# Designing a minibinder for a bacterial RNHCP domain protein

How does a small protein grip a surface that is part beta strand and part helix? A strand offers backbone groups that need precisely placed hydrogen-bond partners. The helix beside it offers tyrosine, methionine and arginine, which mix greasy surfaces with polar or charged tips. That is the problem posed by this site on a bacterial RNHCP domain-containing protein. All structures and binding outcomes here are computed predictions, and none comes from an experiment.

Target sequence: MAAFIRRNEPFTCAHCGLRVEPAERTCRNHCPRCLYSMHVDVEPGDRANPCGGLMEPVRVEYHSKKGYQIVHRCTRCGQETRNIALLDVAVQPDDRERLYELMRHPR

Starting minibinder, 86 residues: QKKKKSYEIVLASDKKANDLAFVLMDNGKVKDIIEAKFKDDKTKKLEVKAIVDGNDVKLKVKRKKNGEIEVKQYVNGEFVKKVIFN

The two are predicted to dock like this:
């Protein structure tokens, strides 16, 4: 059984500069304003990946149980990951307009 | 001539297109979001309905063998557009 170490600390978005606060019940792995992320996880929230590349939001998936997930692609290594969109949180909900624009123009 | 009302449709889904979210837009603004689910992998067609800006909107959705999702939009009973998603 693999042990997962979660880190849910505030960070500054490397793409747009927003100071991002942690979400209450889940690790926040992407910027709520521009939707960019960093390639720092092997497992969600563990920050164990040494790549460190900027991760571009490239499309949105929808799942009836999980809701909307933002697919990120690392600009350094090309790996894709999925991060749950945080639309119904009290602090810094993901920008809905930006999310819908991503749906209109997947990459 | 009178222009027919229609909505731009944006789709998000899972990889198999079993779970679908249709975002209906007018002039770049979201007017409604219709979430739908195919019953199983064998089902190729479904129909969803909503009231949007007082209009009866119906979407006839078909999953094609090549993986495309075809959506035919009807507004107040009248066909107004077809969109193909890949």

The target's strands contribute V60, E61, Y62, H63, Y68 and R82, with S64 in a loop, while Y100, M103 and R104 form the helical patch. The binder meets them with its first three strands and a loop. Each variant makes swaps in the current lead, which at first is the starting design.

1. The model's verdict on D14N with K15S is severely impaired binding. In the lead, the binder's loop residue D14 forms a backbone hydrogen bond with target Y62 and rests against H63, while K15 sits near the like-charged target R82. Removing that lysine should ease repulsion, yet the variant cannot be placed reliably on the target. The loop may depend on its original side chains for its shape.

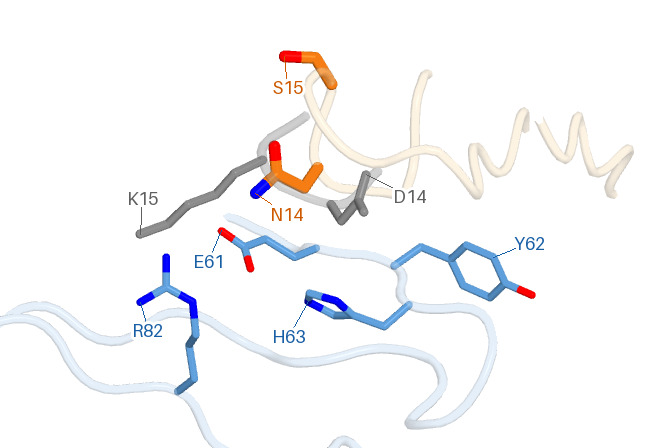
D14N and K15S laid onto the lead's pose near target Y62, H63 and R82, with old side chains gray, new ones orange and target residues blue. Throughout, dashed lines are the polar contacts of just the one model drawn; a bond that most other predictions lack is treated as absent in the text.

2. In silico, the affinity of A12N with S13P falls far below the current lead's. On the binder's first strand, A12 nestles against target V60 and M103, and S13 pairs its backbone with Y62. Asparagine brings a polar group to a greasy spot, and proline fits poorly in strands. Either could explain why no dependable complex emerges.

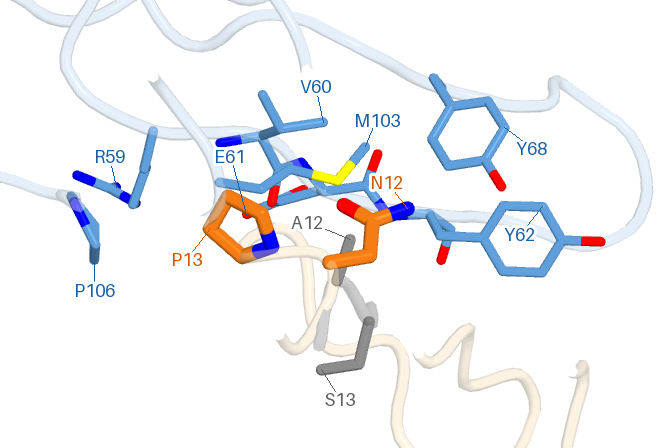
A12N and S13P overlaid on the lead's pose near target V60, Y62 and M103.

3. The variant with E8S and A21V is predicted to be a much weaker binder. Serine cannot make the salt bridge from the binder's E8 to target R104, and valine adds bulk where A21, on the second strand, lies against target Y62 and Y68. Docking becomes uncertain, whether from lost charge, crowding or both.

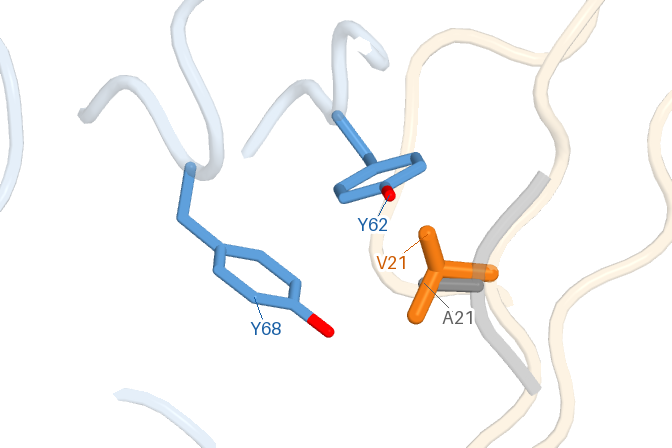
A21V overlaid on the lead's pose beside target Y62 and Y68.

4. Make A12V and L20Y together, and recognition of the target is expected to deteriorate sharply. The binder's L20 only grazes target Y62, whereas A12 sits directly against V60 and M103. The model finds no convincing arrangement. Valine keeps position 12 nonpolar, so space may be tight there, though the new tyrosine could also be responsible.

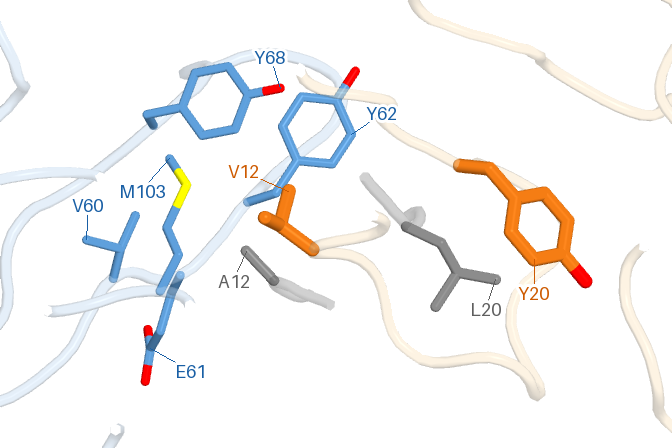
A12V and L20Y with target V60, Y62, Y68 and M103.

5. For K15G with D19S, the model reports heavily impaired binding. The binder's D19, on the second strand, lies along target Y62, H63 and S64 and hydrogen bonds to both the side chain and backbone of S64. Serine shortens that reach, while glycine removes the charge near target R82 and may loosen the loop. The binder's placement is left unresolved.

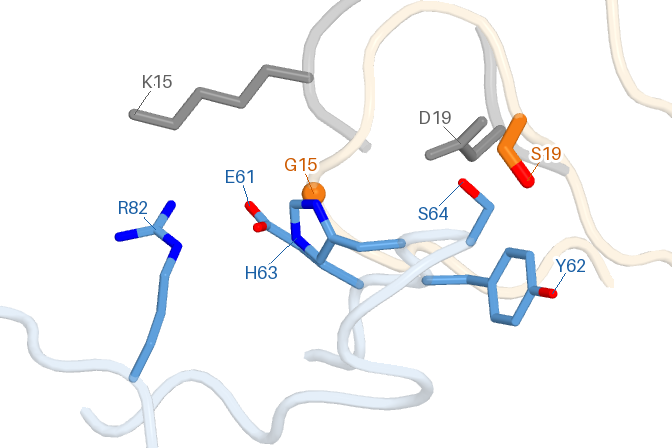
K15G and D19S overlaid on the lead's pose near target H63, S64 and R82.

6. With D19S alone, computed affinity drops far below the lead's. Again there is no trustworthy complex, so this swap is enough to account for the previous result, and K15G cannot be judged. Serine can hydrogen bond, but it probably cannot match the way aspartate's longer, charged side chain engages target S64.

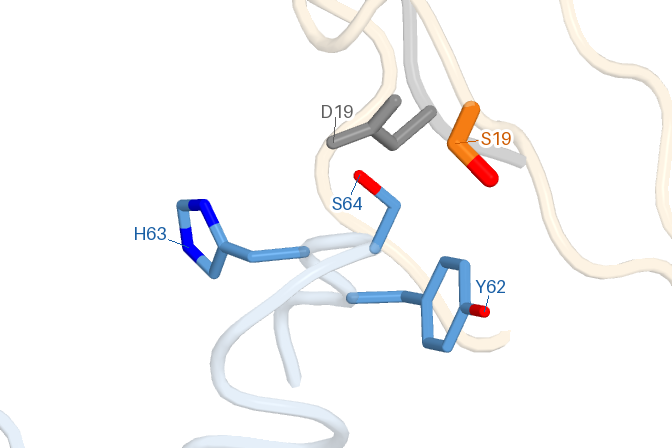
D19S overlaid on the lead's pose beside target Y62, H63 and S64.

7. K2L with E68K gives a stronger predicted binder than the current lead. The binder's position 2 is in a loop and its position 68 is on the sixth strand. Neither touches the target consistently before or after, so contacts do not explain the gain. Both swaps are carried forward.

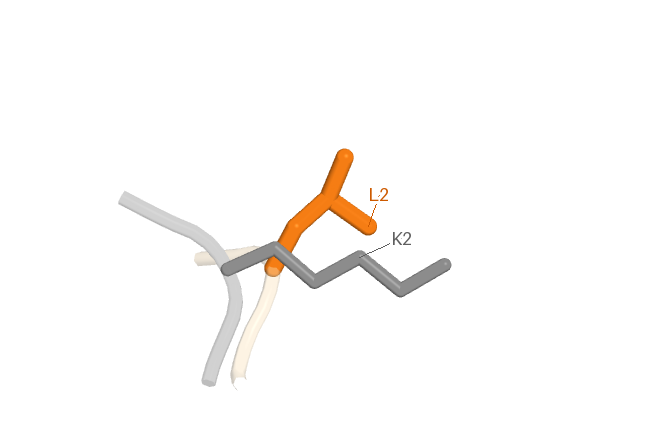
K2L, with no target residue close enough to be drawn.

8. If M25H and E35R are made, recognition is expected to worsen. On the binder's second strand, histidine keeps methionine's contact with target R104 and adds a hydrogen bond to it. On the third strand, arginine still leans on target Y62 but loses E35's hydrogen bonds to Y62 and Y68. A carboxylate is a good acceptor for tyrosine hydroxyls, and its loss may outweigh the new bond.

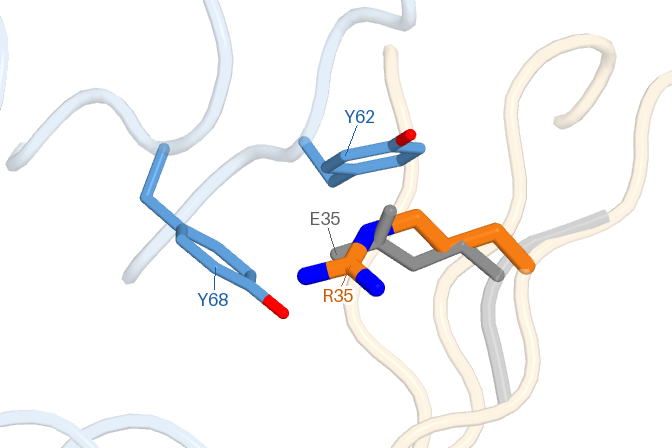
E35R beside target Y62 and Y68.

9. The model returns improved binding for V10I with V30M. The binder's position 10, on the first strand, still meets target M103 and R104, and position 30, on the third, still meets Y100. Slightly larger nonpolar side chains may fill the space against the helix better, even though the binder's M25 loses touch with R104. The credit cannot be divided, and both swaps join the lead.

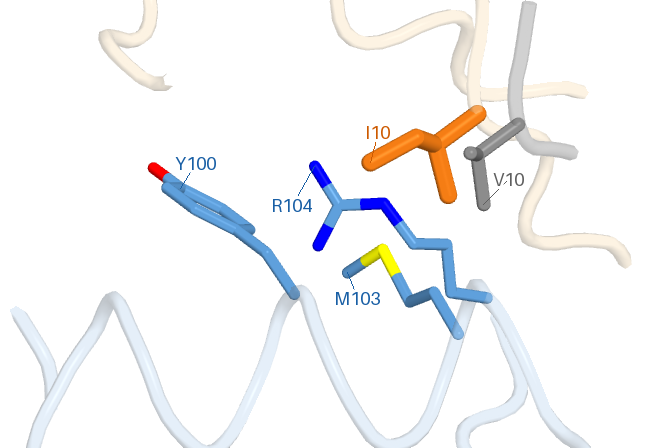
V10I against target Y100, M103 and R104.

10. In silico, S13N with D14Y has far lower affinity than the lead. Both binder positions hydrogen bond to target Y62 through their backbones, which any of these residues could do in principle. Still, the variant settles into no reliable binding mode. The larger side chains may distort the end of the strand or crowd target H63.

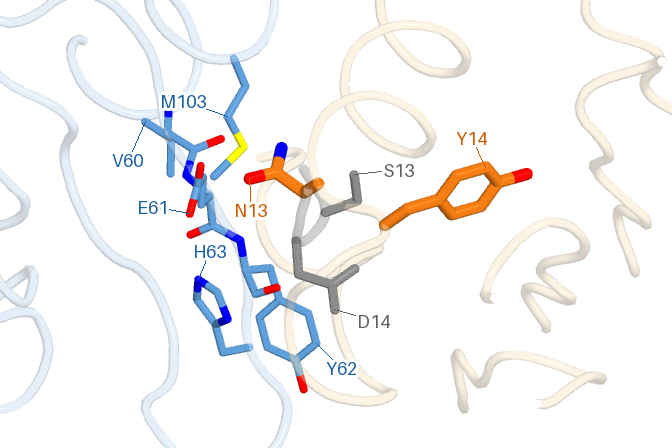
S13N and D14Y overlaid on the lead's pose near target E61, Y62 and H63.

11. The A12S and S13K variant is modelled as a much weaker binder. Serine puts a hydroxyl where alanine meets target V60 and M103, and lysine adds a long, charged chain at the backbone pairing with Y62. The complex is too uncertain to read. If position 12 is responsible, being small is not enough there.

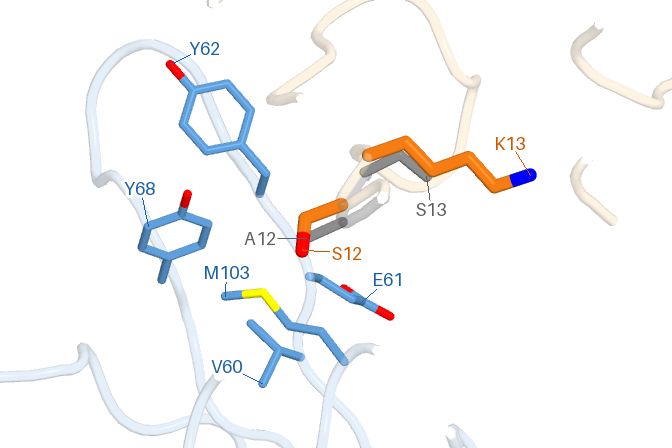
A12S and S13K with target V60, Y62 and M103.

12. Should K37P be made, predicted recognition declines. The binder's K37, on the third strand, just brushes target S64, and proline makes no lasting contact. So faint a touch seems an unlikely cause. More plausibly, proline disturbs the strand that also carries the binder's E35.

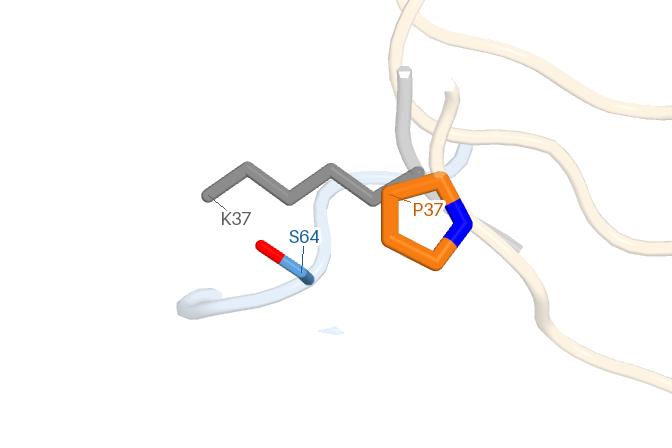
K37P near target S64.

13. Model output for E8W with S13E shows greatly impaired binding. Tryptophan could in principle stack against target R104, but it gives up E8's salt bridge. Glutamate adds bulk and charge where S13 pairs with target Y62. With no credible docking to inspect, either swap could be the cause.

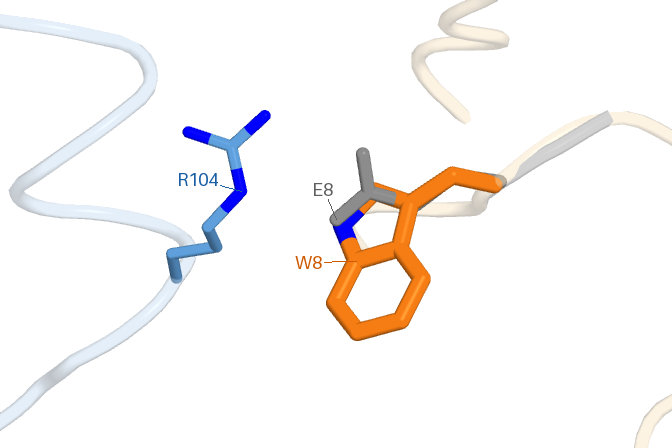
E8W overlaid on the lead's pose beside target R104.

14. Computed affinity for I33F with E35R declines relative to the lead. The binder's I33, on the third strand, only skims target Y68 and Y100 in this lead. Phenylalanine settles against Y68, and the binder's A12 gains contact with that ring too. But arginine again forfeits the hydrogen bonds to target Y62 and Y68, which makes E35R the common suspect here and in variant 8.

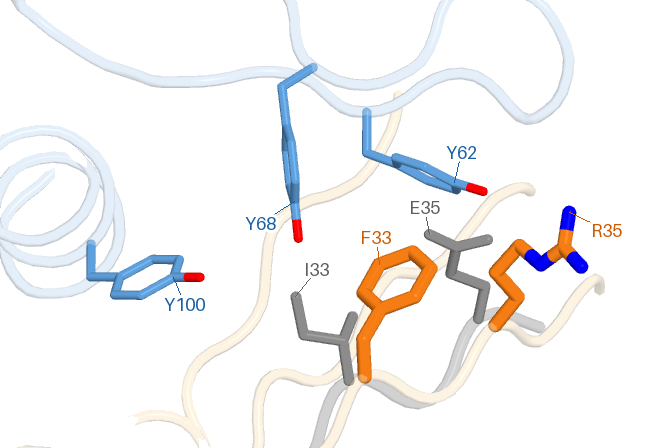
I33F and E35R with target Y62, Y68 and Y100.

15. S13D with D14G makes a far weaker binder in the prediction. Aspartate is a poor strand former, and glycine adds flexibility while removing the side chain that rests on target H63. Both could unsettle the backbone pairing with target Y62, and the model cannot position the variant with any certainty.

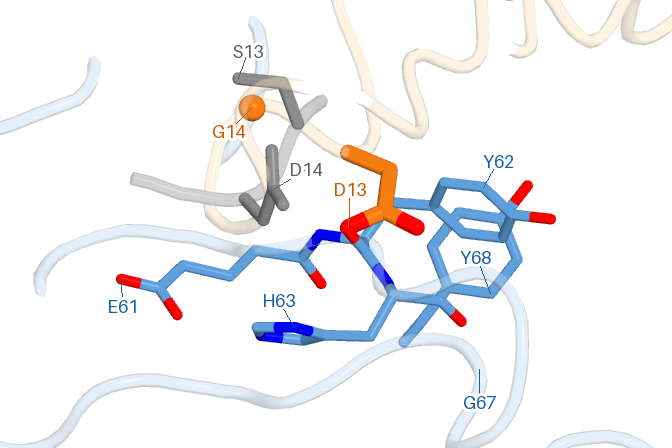
S13D and D14G overlaid on the lead's pose near target E61, Y62 and H63.

16. Introduce E8L and D14A, and recognition is expected to fall steeply. Leucine cannot form the salt bridge with target R104, and alanine offers H63 less than aspartate does. No well-defined complex remains. Every swap at binder position 8 or 14 so far accompanies a large predicted loss, though always alongside another change.

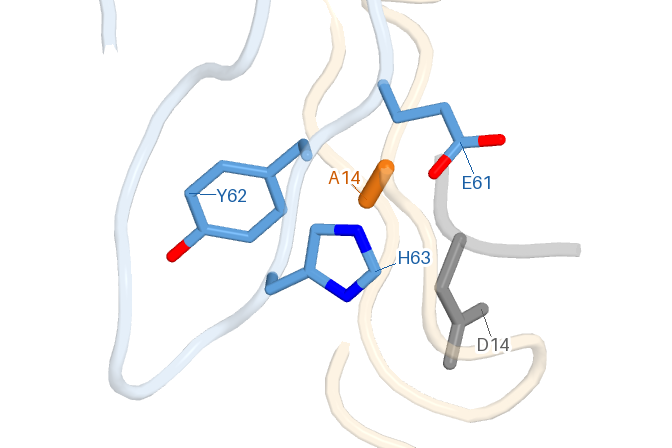
D14A overlaid on the lead's pose near target E61, Y62 and H63.

17. For I10L, the model reports improved binding. Leucine keeps isoleucine's contacts with target M103 and R104 and also reaches Y100, while the binder's V23 gains contact with M103. The two side chains are isomers, so shape is the likely reason: leucine branches farther from the backbone than isoleucine or valine and seems to fit the helix better. The swap is kept.

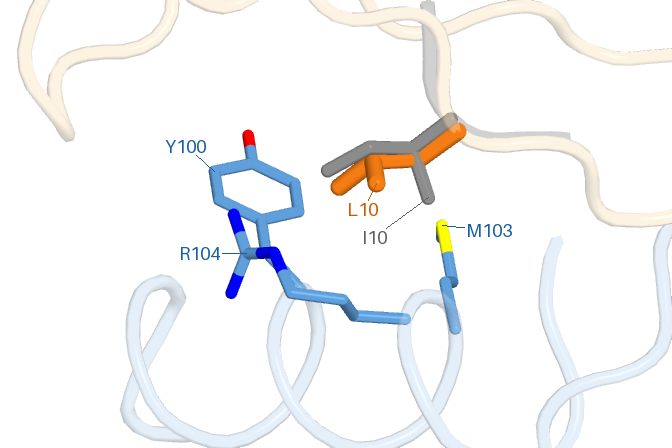
I10L against target Y100, M103 and R104.

18. In silico, D19F with M30W lowers affinity far below the lead's. Tryptophan still lies against target Y100, as methionine did. Phenylalanine touches target Y62 and S64 but loses the hydrogen bonds to S64, and both it and the binder's D14 lose contact with H63. Taken with D19S, this suggests that position 19 needs aspartate's polar grip, while the effect of M30W remains unknown.

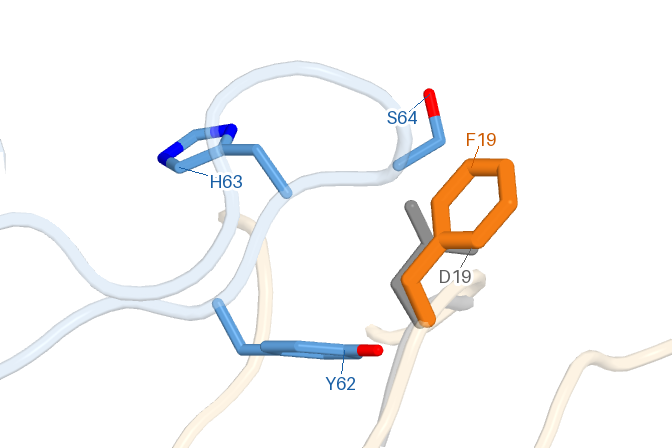
D19F beside target Y62, H63 and S64.

The best design overall is variant 17, which differs from the start by K2L, V10L, V30M and E68K and is predicted to bind far better, with a confidently modelled interface.

Final sequence: QLKKKSYEILLASDKKANDLAFVLMDNGKMKDIIEAKFKDDKTKKLEVKAIVDGNDVKLKVKRKKNGKIEVKQYVNGEFVKKVIFN

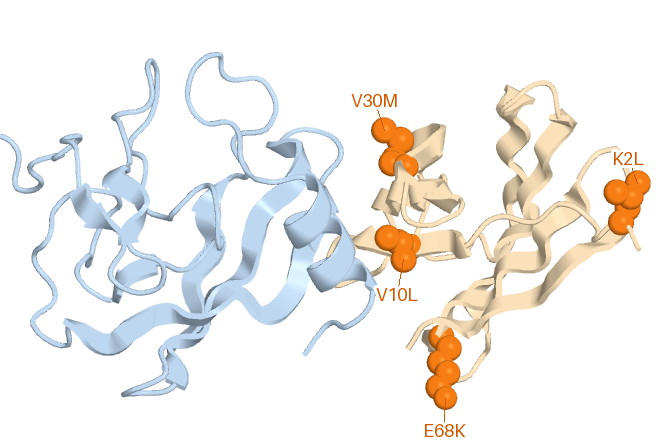
The final complex, with the target pale blue, the binder pale orange and side chains that differ from the start as orange spheres.

So what does this target want? Along its strand, the predictions favor keeping the binder's original chemistry. S13 and D14 pair their backbones with target Y62, D19 hydrogen bonds to S64, and E35 to Y62 and Y68. Small, nonpolar A12 fits against target V60 and M103, as A21 does against Y62 and Y68. The evidence is firmest for D19, since the others were only changed in pairs.

At the helix, the predictions favor medium-sized nonpolar side chains. The binder's L10 spans target Y100, M103 and R104, supported by V23, M25 and M30 around Y100, while the acidic E8 pairs with R104.

The models argue against proline in the contacting strands, against remodelling positions 12 to 14, and against replacing the carboxylates at 8, 19 and 35. Here, predicted binding is best served by preserving the polar anchors and refining the nonpolar fit beside them.